An aspartate on a strand, with hydrophobic side chains nearby, is the landmark of this site on a DUF2004 domain-containing protein from Bacteroidota. The binder is a nanobody, numbered sequentially along its chain rather than by an antibody scheme. All structures and binding effects here are computed, and none is measured.

Target: MEQFELPYFGKVDVDRLTEEQEYMEIDFQGRKVILMWFAEEINETYFQNAKTILDDLDTFDKNNLSLLYQEFDNSEDKTVLEYLEYHLEEMHEKFTKIIGDSSTKSEKTQKLLHALKLKAIAFHDDEIVPDYVLNQEISDQVLGIYINENLEKRIAWES

Starting nanobody: QVQLQESGGGLVQAGGSLRLSCAASGRYVRVLSMGWFRQAPGKEREFVTAIYGRSGDTNYADSVKGRFTISRDNAKNTAYLQMNSLKPEDTAVYYCAGEVREPYSPRDPHDYWGQGTQVTVSS

Modelled complex:
Amino acid sequence: MEQFELPYFGKVDVDRLTEEQEYMEIDFQGRKVILMWFAEEINETYFQNAKTILDDLDTFDKNNLSLLYQEFDNSEDKTVLEYLEYHLEEMHEKFTKIIGDSSTKSEKTQKLLHALKLKAIAFHDDEIVPDYVLNQEISDQVLGIYINENLEKRIAWES
Amino acid sequence: QVQLQESGGGLVQAGGSLRLSCAASGRYVRVLSMGWFRQAPGKEREFVTAIYGRSGDTNYADSVKGRFTISRDNAKNTAYLQMNSLKPEDTAVYYCAGEVREPYSPRDPHDYWGQGTQVTVSS
């Protein structure tokens, strides 16, 4: 049964998930993070990827944030930059504590970039998707990182 | 924000067919059941059909059995109502209803309703 047991979820039978297993709140770094299970069919590779992720959420989070920081500077795909500039332009007053005394748009967006937090991880048939947000109570805009079976990552701005 | 959106209504001659769709929108919404109700002018809203759970169990009002078929596509969070052998008495506004669990919440599911789509069957 070890191959069907995951941290937080316990023993998982995708045909008979409990309601609690479908939507779980966990404590991560003093914050609530939501684990959401949608997969109806998974293979051994998917299960092992999920286990590796869940065994060390701290490392998973740090690697995802590092990717977001790198993608902020991506001149060919400005998804992360545009997400942050949207919040600066449309919701400036809501983020004054994070922005502080910053004087330039670049400095302000850098401060918002480093304020991104993991909100949720969704487990789909083909992909595992951590969602990153600035403040869910203020903004319904998310940066989703779509991780396929080969652990390749793609970032999308979702609402 | 979870929304249910119907489509596919319109005008059709008696004996004809229409296919209605109802799509639940929202990131990470989980649709547990979906169904159709209808309301003709001057009448109370009545149950037409529903599809439940992962098993896909269905239920039909007697007046539509054998003529209407409900199905769903879980990947698209969409239910379909195939309406065949339509009669003038099928004329009504058709409402989609769904039992949906909202994203980012472990709370119990809520019931949602669409805005309705007009189906008119001429003789």

That aspartate is the target's D131, and the binder's R27, Y28 and Y104 all reach it. The binder's R30 and R54 pair with the target's helical E22. Mutations always refer to the binder, and each variant is compared with the reference, the best design so far.

## Variant 1

Against the reference, R27I+Y28W+P103D+Y104H loses on predicted binding. No reliable pose emerges. The CDR1 residues R27 and Y28 and the CDR3 residue Y104 are replaced together, so the loss may reflect disturbed bonding to the target's D131, though no single mutation can be blamed.

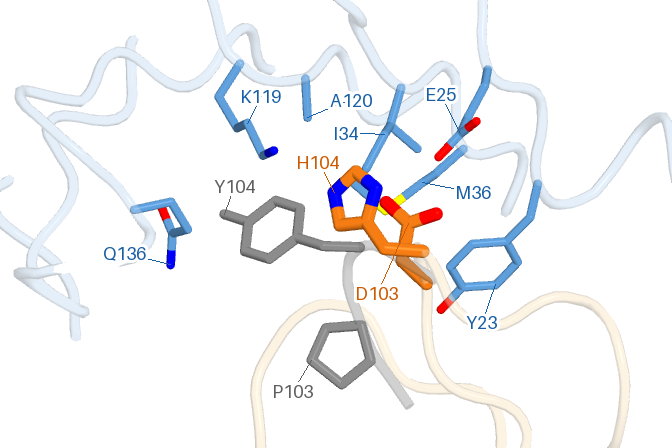
Y104H and P103D are overlaid on the earlier pose near target I34, M36 and K119, with old side chains gray, new ones orange and target residues blue. Throughout, dashed lines are the polar contacts of just the one model drawn; the description keeps to bonds found in a majority of the models.

## Variant 2

R54L+Y104S is predicted to impair binding. Leucine in CDR2 cannot keep R54's salt bridge to the target's E22, and serine is too small to cover target I34, M36, K119 and A120 as Y104 does. With the pose uncertain, I can't say whether either change would hurt alone.

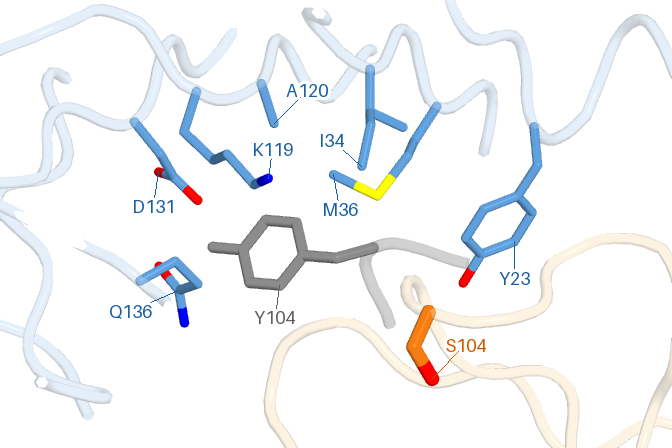
Y104S is overlaid on the earlier pose beside target M36, K119 and D131.

## Variant 3

I'd call R27N+V29I+R30L+R101E a heavy loser for predicted binding. In the reference, R27 and R30 pair with the target's D131 and E22, V29 grazes its F38, and R101 rests against its Y23. The variant has no dependable pose, but trading arginines for neutral or acidic residues plausibly suits this acidic surface poorly.

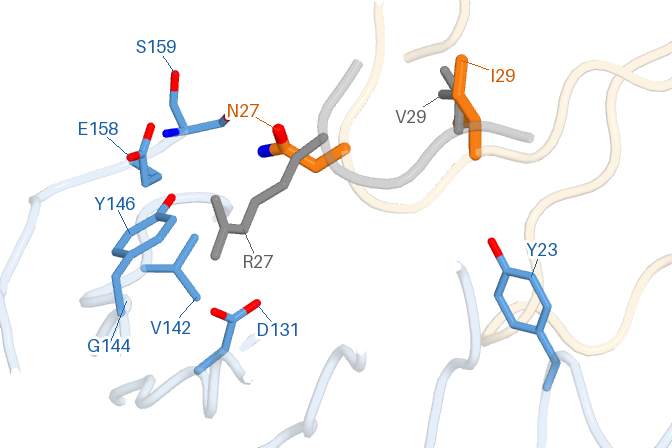
R27N and V29I are overlaid on the earlier pose near target D131, Y146 and E158.

## Variant 4

Carrying Y28R+V29M+P103I+Y104R, the binder is predicted to bind worse than the reference. Both tyrosines lie against hydrophobic target residues, including M36, and long, charged arginines may fit there badly. The pose is unreliable, and the effects of the four mutations cannot be separated.

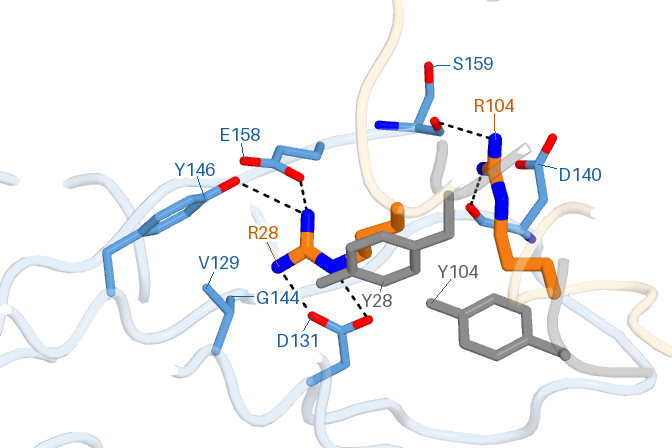
Y28R and Y104R are shown with target V129, D131 and E158.

## Variant 5

Against the reference, P103M ties on predicted binding. The CDR3 proline has no lasting contact, whereas methionine reaches the target's Y23, M36 and F38. That is compatible chemistry, yet the added contact brings no clear gain, and the proline stays.

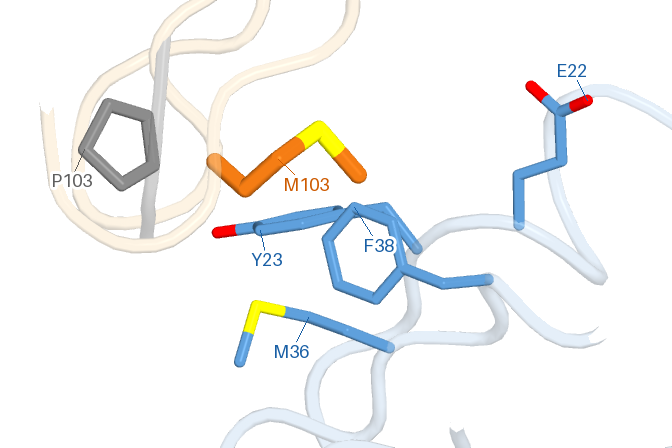
P103M is shown with target Y23, M36 and F38.

## Variant 6

R54K is expected to make little difference to binding. The salt bridge to the target's E22 disappears, and the lysine merely brushes its E19. I infer that this bridge is dispensable here, perhaps because the binder's R30 also serves E22. The reference keeps R54.

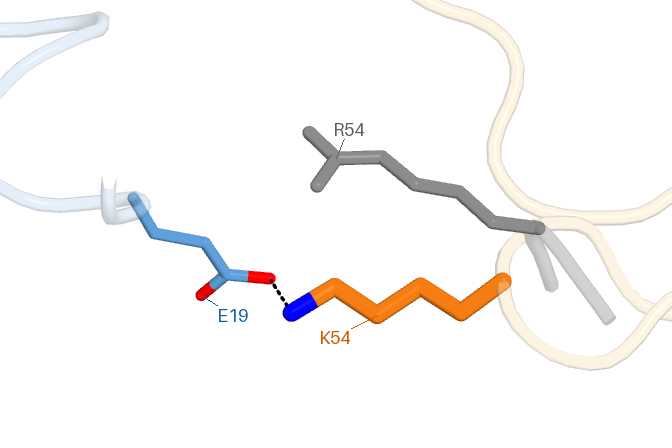
R54K is shown near target E19, with the old binder overlaid on the new pose.

## Variant 7

I'd call Y104Q neutral for predicted binding. Glutamine keeps neither the tyrosine's packing nor its hydrogen bond to the target's D131, and the pose shifts. The binder's R27 now leans on target D131 and V142, while its Y28 leaves F38, A122 and H124 for K119. The rearrangement may compensate, so Y104 looks replaceable in some settings, although it stays in the reference.

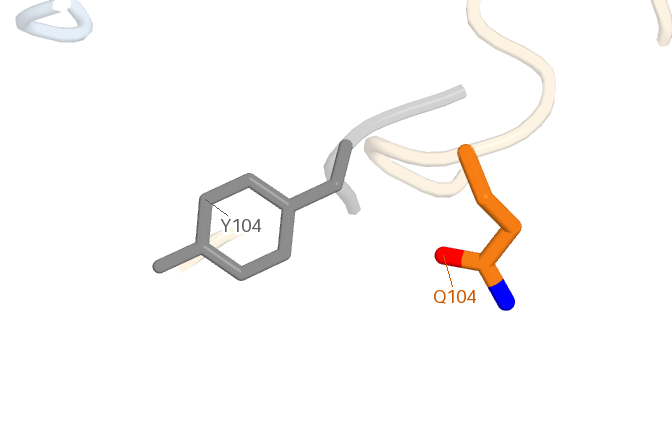
Y104Q is shown with the old binder overlaid on the new pose and no target residue close enough to draw.

## Variant 8

Carrying R27F+Y28L, the binder is expected to bind worse than the reference. Neither new side chain can form a salt bridge or hydrogen bond with the target's D131. No trustworthy pose results, but the loss suggests that hydrophobic bulk alone is insufficient at this pair of positions.

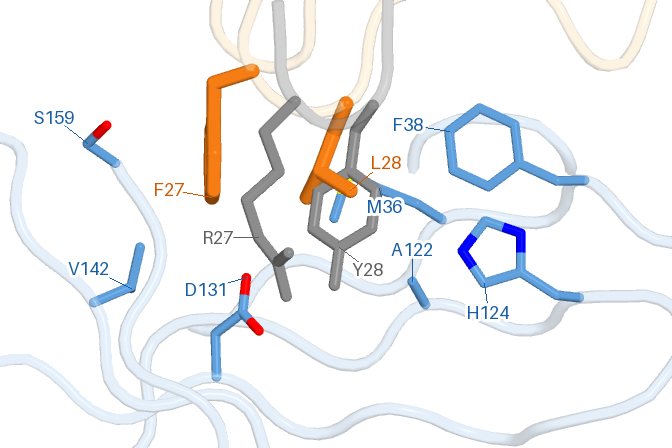
Y28L and R27F are overlaid on the earlier pose near target F38, H124 and D131.

## Variant 9

Against the reference, R27V loses on computed binding. Arginine pairs with the target's D131, hydrogen bonds to its Y146 and lies along its E158. Valine has neither the reach nor the charge for that, and the pose becomes uncertain. This isolates position 27 and suggests that losing its arginine contributes to the losses in variants 1, 3 and 8.

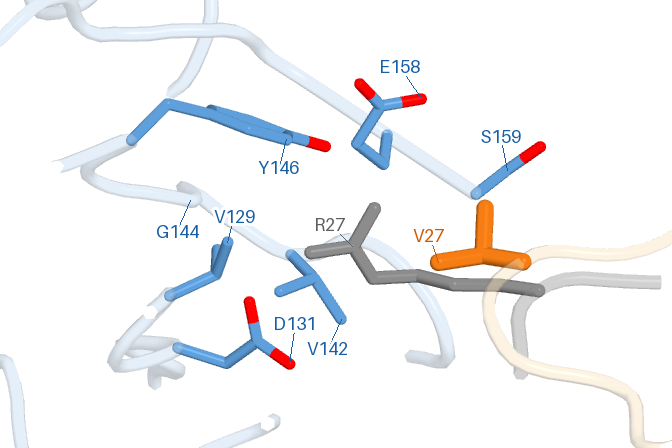
R27V is shown with target D131, Y146 and E158.

## Variant 10

D57S+S105N is predicted to improve binding. Position 57 in CDR2 makes no steady contact before or after, and position 105 in CDR3 only skims the target's Y23 either way. Elsewhere, the binder's P106 gains target I34 and its R30 loses target F38. These contacts don't explain the gain, though shedding a negative charge might help against an acidic target. Both mutations enter the reference.

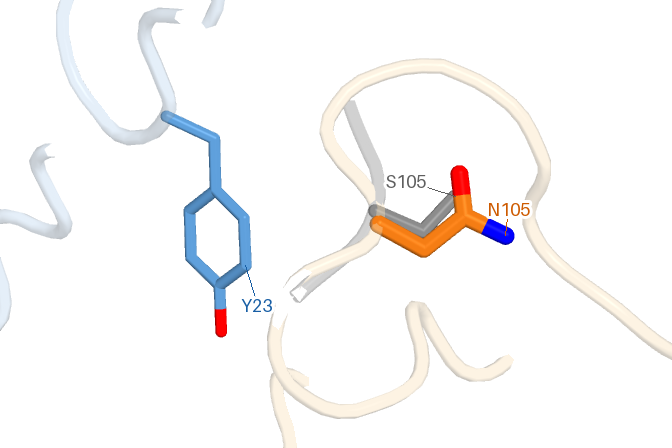
S105N is shown beside target Y23.

## Variant 11

I'd call Y104W+P106I a loser for predicted binding. In the reference, Y104 hydrogen bonds to the target's D131, and P106 sits against its Y23 and I34. Larger side chains might crowd this patch or reshape CDR3, but without a reliable pose that is a guess.

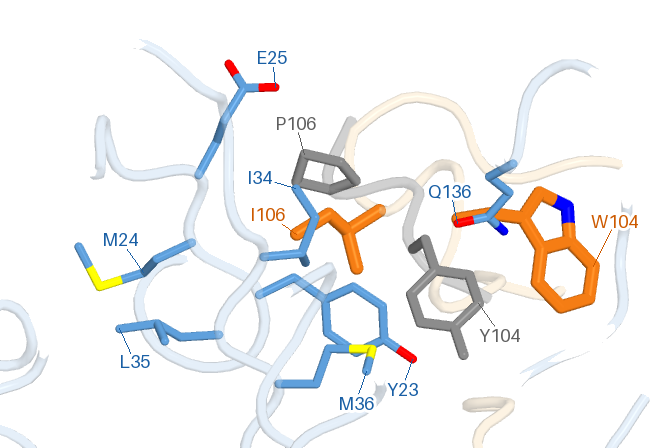
Y104W and P106I are overlaid on the earlier pose near target Y23, I34 and M36.

## Variant 12

Carrying R27Q+P106A, the binder is predicted to bind far worse than the reference. Glutamine is polar but cannot form a salt bridge with the target's D131, and alanine offers target Y23 and I34 less surface than proline. No firm pose is found. The result fits a need for arginine at 27, although P106A may share the blame.

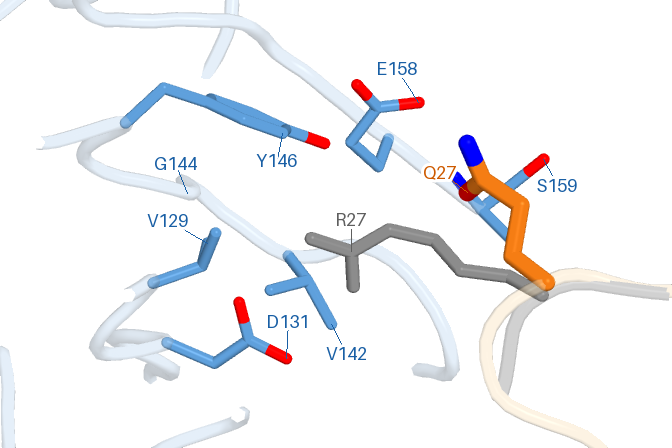
R27Q is overlaid on the earlier pose near target D131, Y146 and E158.

## Variant 13

Against the reference, R27I+R30N+E102L+Y104R loses on predicted binding by a wide margin. E102 only grazes the target's Y23, but R27 and R30 supply salt bridges, and R30 also bonds to the backbone of target W37. The pose is unresolved. As in variant 3, a large drop accompanies the removal of both arginines, though R30 is never changed alone.

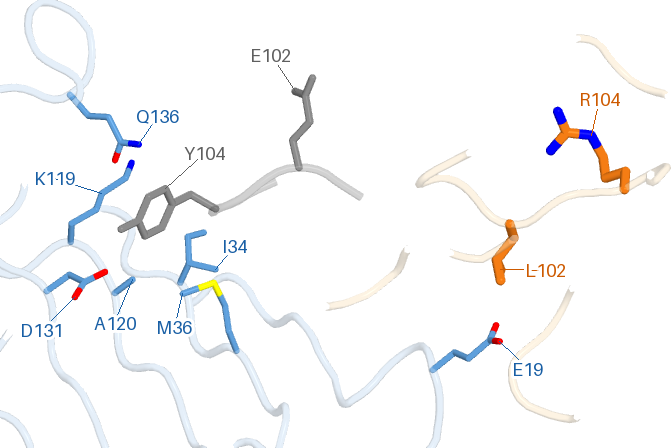
Y104R and E102L are overlaid on the earlier pose near target M36, K119 and D131.

## Variant 14

Y28H is predicted to improve binding. Histidine keeps the tyrosine's contacts with target M36, F38, A122 and H124, along with a hydrogen bond to D131. It gives up the backbone hydrogen bond to target Y23, but touches V129 and hydrogen bonds to H124.

Nearby, the binder's R30 regains target F38 and forms a salt bridge with E40, while its P106 leaves target I34. A compact, polar ring seems to suit this partly hydrophobic, partly polar spot. H28 joins the reference.

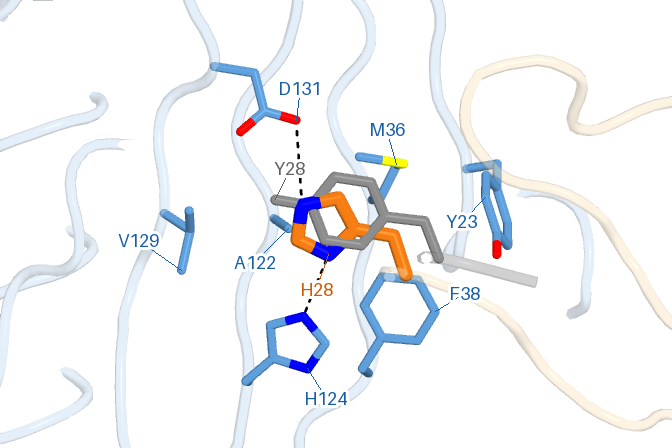
Y28H is shown with target F38, H124, V129 and D131.

## Variant 15

I'd call R54K+P103M+P106G+R107F a winner for predicted binding. K54 keeps the salt bridge to target E22 and the contact with L17 that R54 has in this reference, but loses the hydrogen bonds to the backbone of target V14 and L17.

Where P103 hardly meets the target's M36, M103 spreads across its I34, M36, A120, I121 and A122. G106 largely withdraws from target Y23, while F107, replacing an arginine with no steady contact, settles against E20 and Y23. Target M36 also loses the binder's H28 and Y104 and gains its R101.

R54K and P103M each tie alone in an earlier background, so neither can take the credit. Glycine may let CDR3 bring the methionine and phenylalanine into place, but that is an inference. All four mutations are kept.

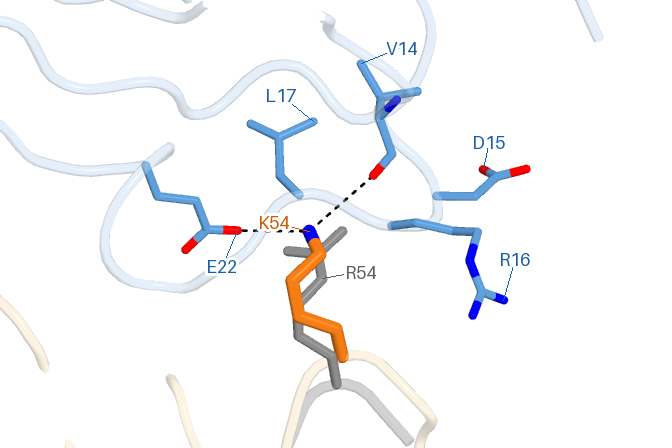
R54K is shown with target V14, L17 and E22.

## What this target wants

The best design is variant 15, which differs from the start by Y28H+R54K+D57S+P103M+S105N+P106G+R107F. It is predicted to bind far better than the starting nanobody, with moderate confidence in the modelled interface.

Final nanobody: QVQLQESGGGLVQAGGSLRLSCAASGRHVRVLSMGWFRQAPGKEREFVTAIYGKSGSTNYADSVKGRFTISRDNAKNTAYLQMNSLKPEDTAVYYCAGEVREMYNGFDPHDYWGQGTQVTVSS

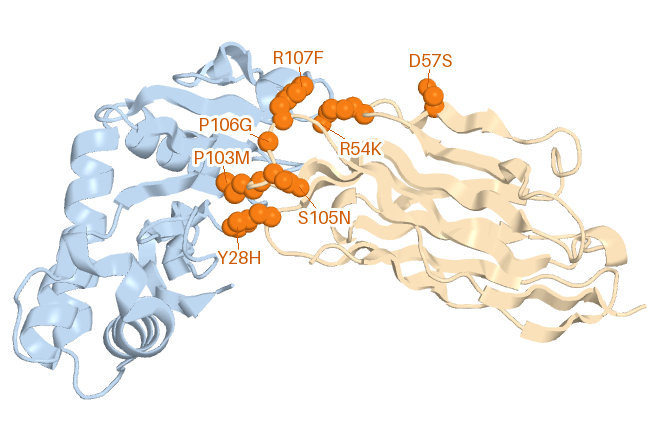
The final complex shows the target in pale blue and the binder in pale orange, with side chains that differ from the start as orange spheres.

The predictions favor a CDR1 with arginine at 27 facing the target's D131, Y146 and E158, and histidine at 28 bonding to its H124 and D131. They also support keeping R30 for target E22 and E40, though that evidence comes from combined mutations. Position 54 accepts arginine or lysine.

In CDR3, the favored combination has methionine at 103 on the target's hydrophobic strands, glycine at 106, and phenylalanine at 107 against target Y23. R101 pairs with target E22, and Y104 bonds to target D131, although glutamine at 104 ties in a shifted pose. S57 and N105 are favored as a pair, for unclear reasons.

The clearest thing to avoid is replacing R27, since every variant that does so is predicted to bind worse, and the largest drops include those that also remove R30. Added hydrophobic contact is no guarantee of a predicted gain, and the best design makes it while keeping the salt bridges to the target's D131 and E22.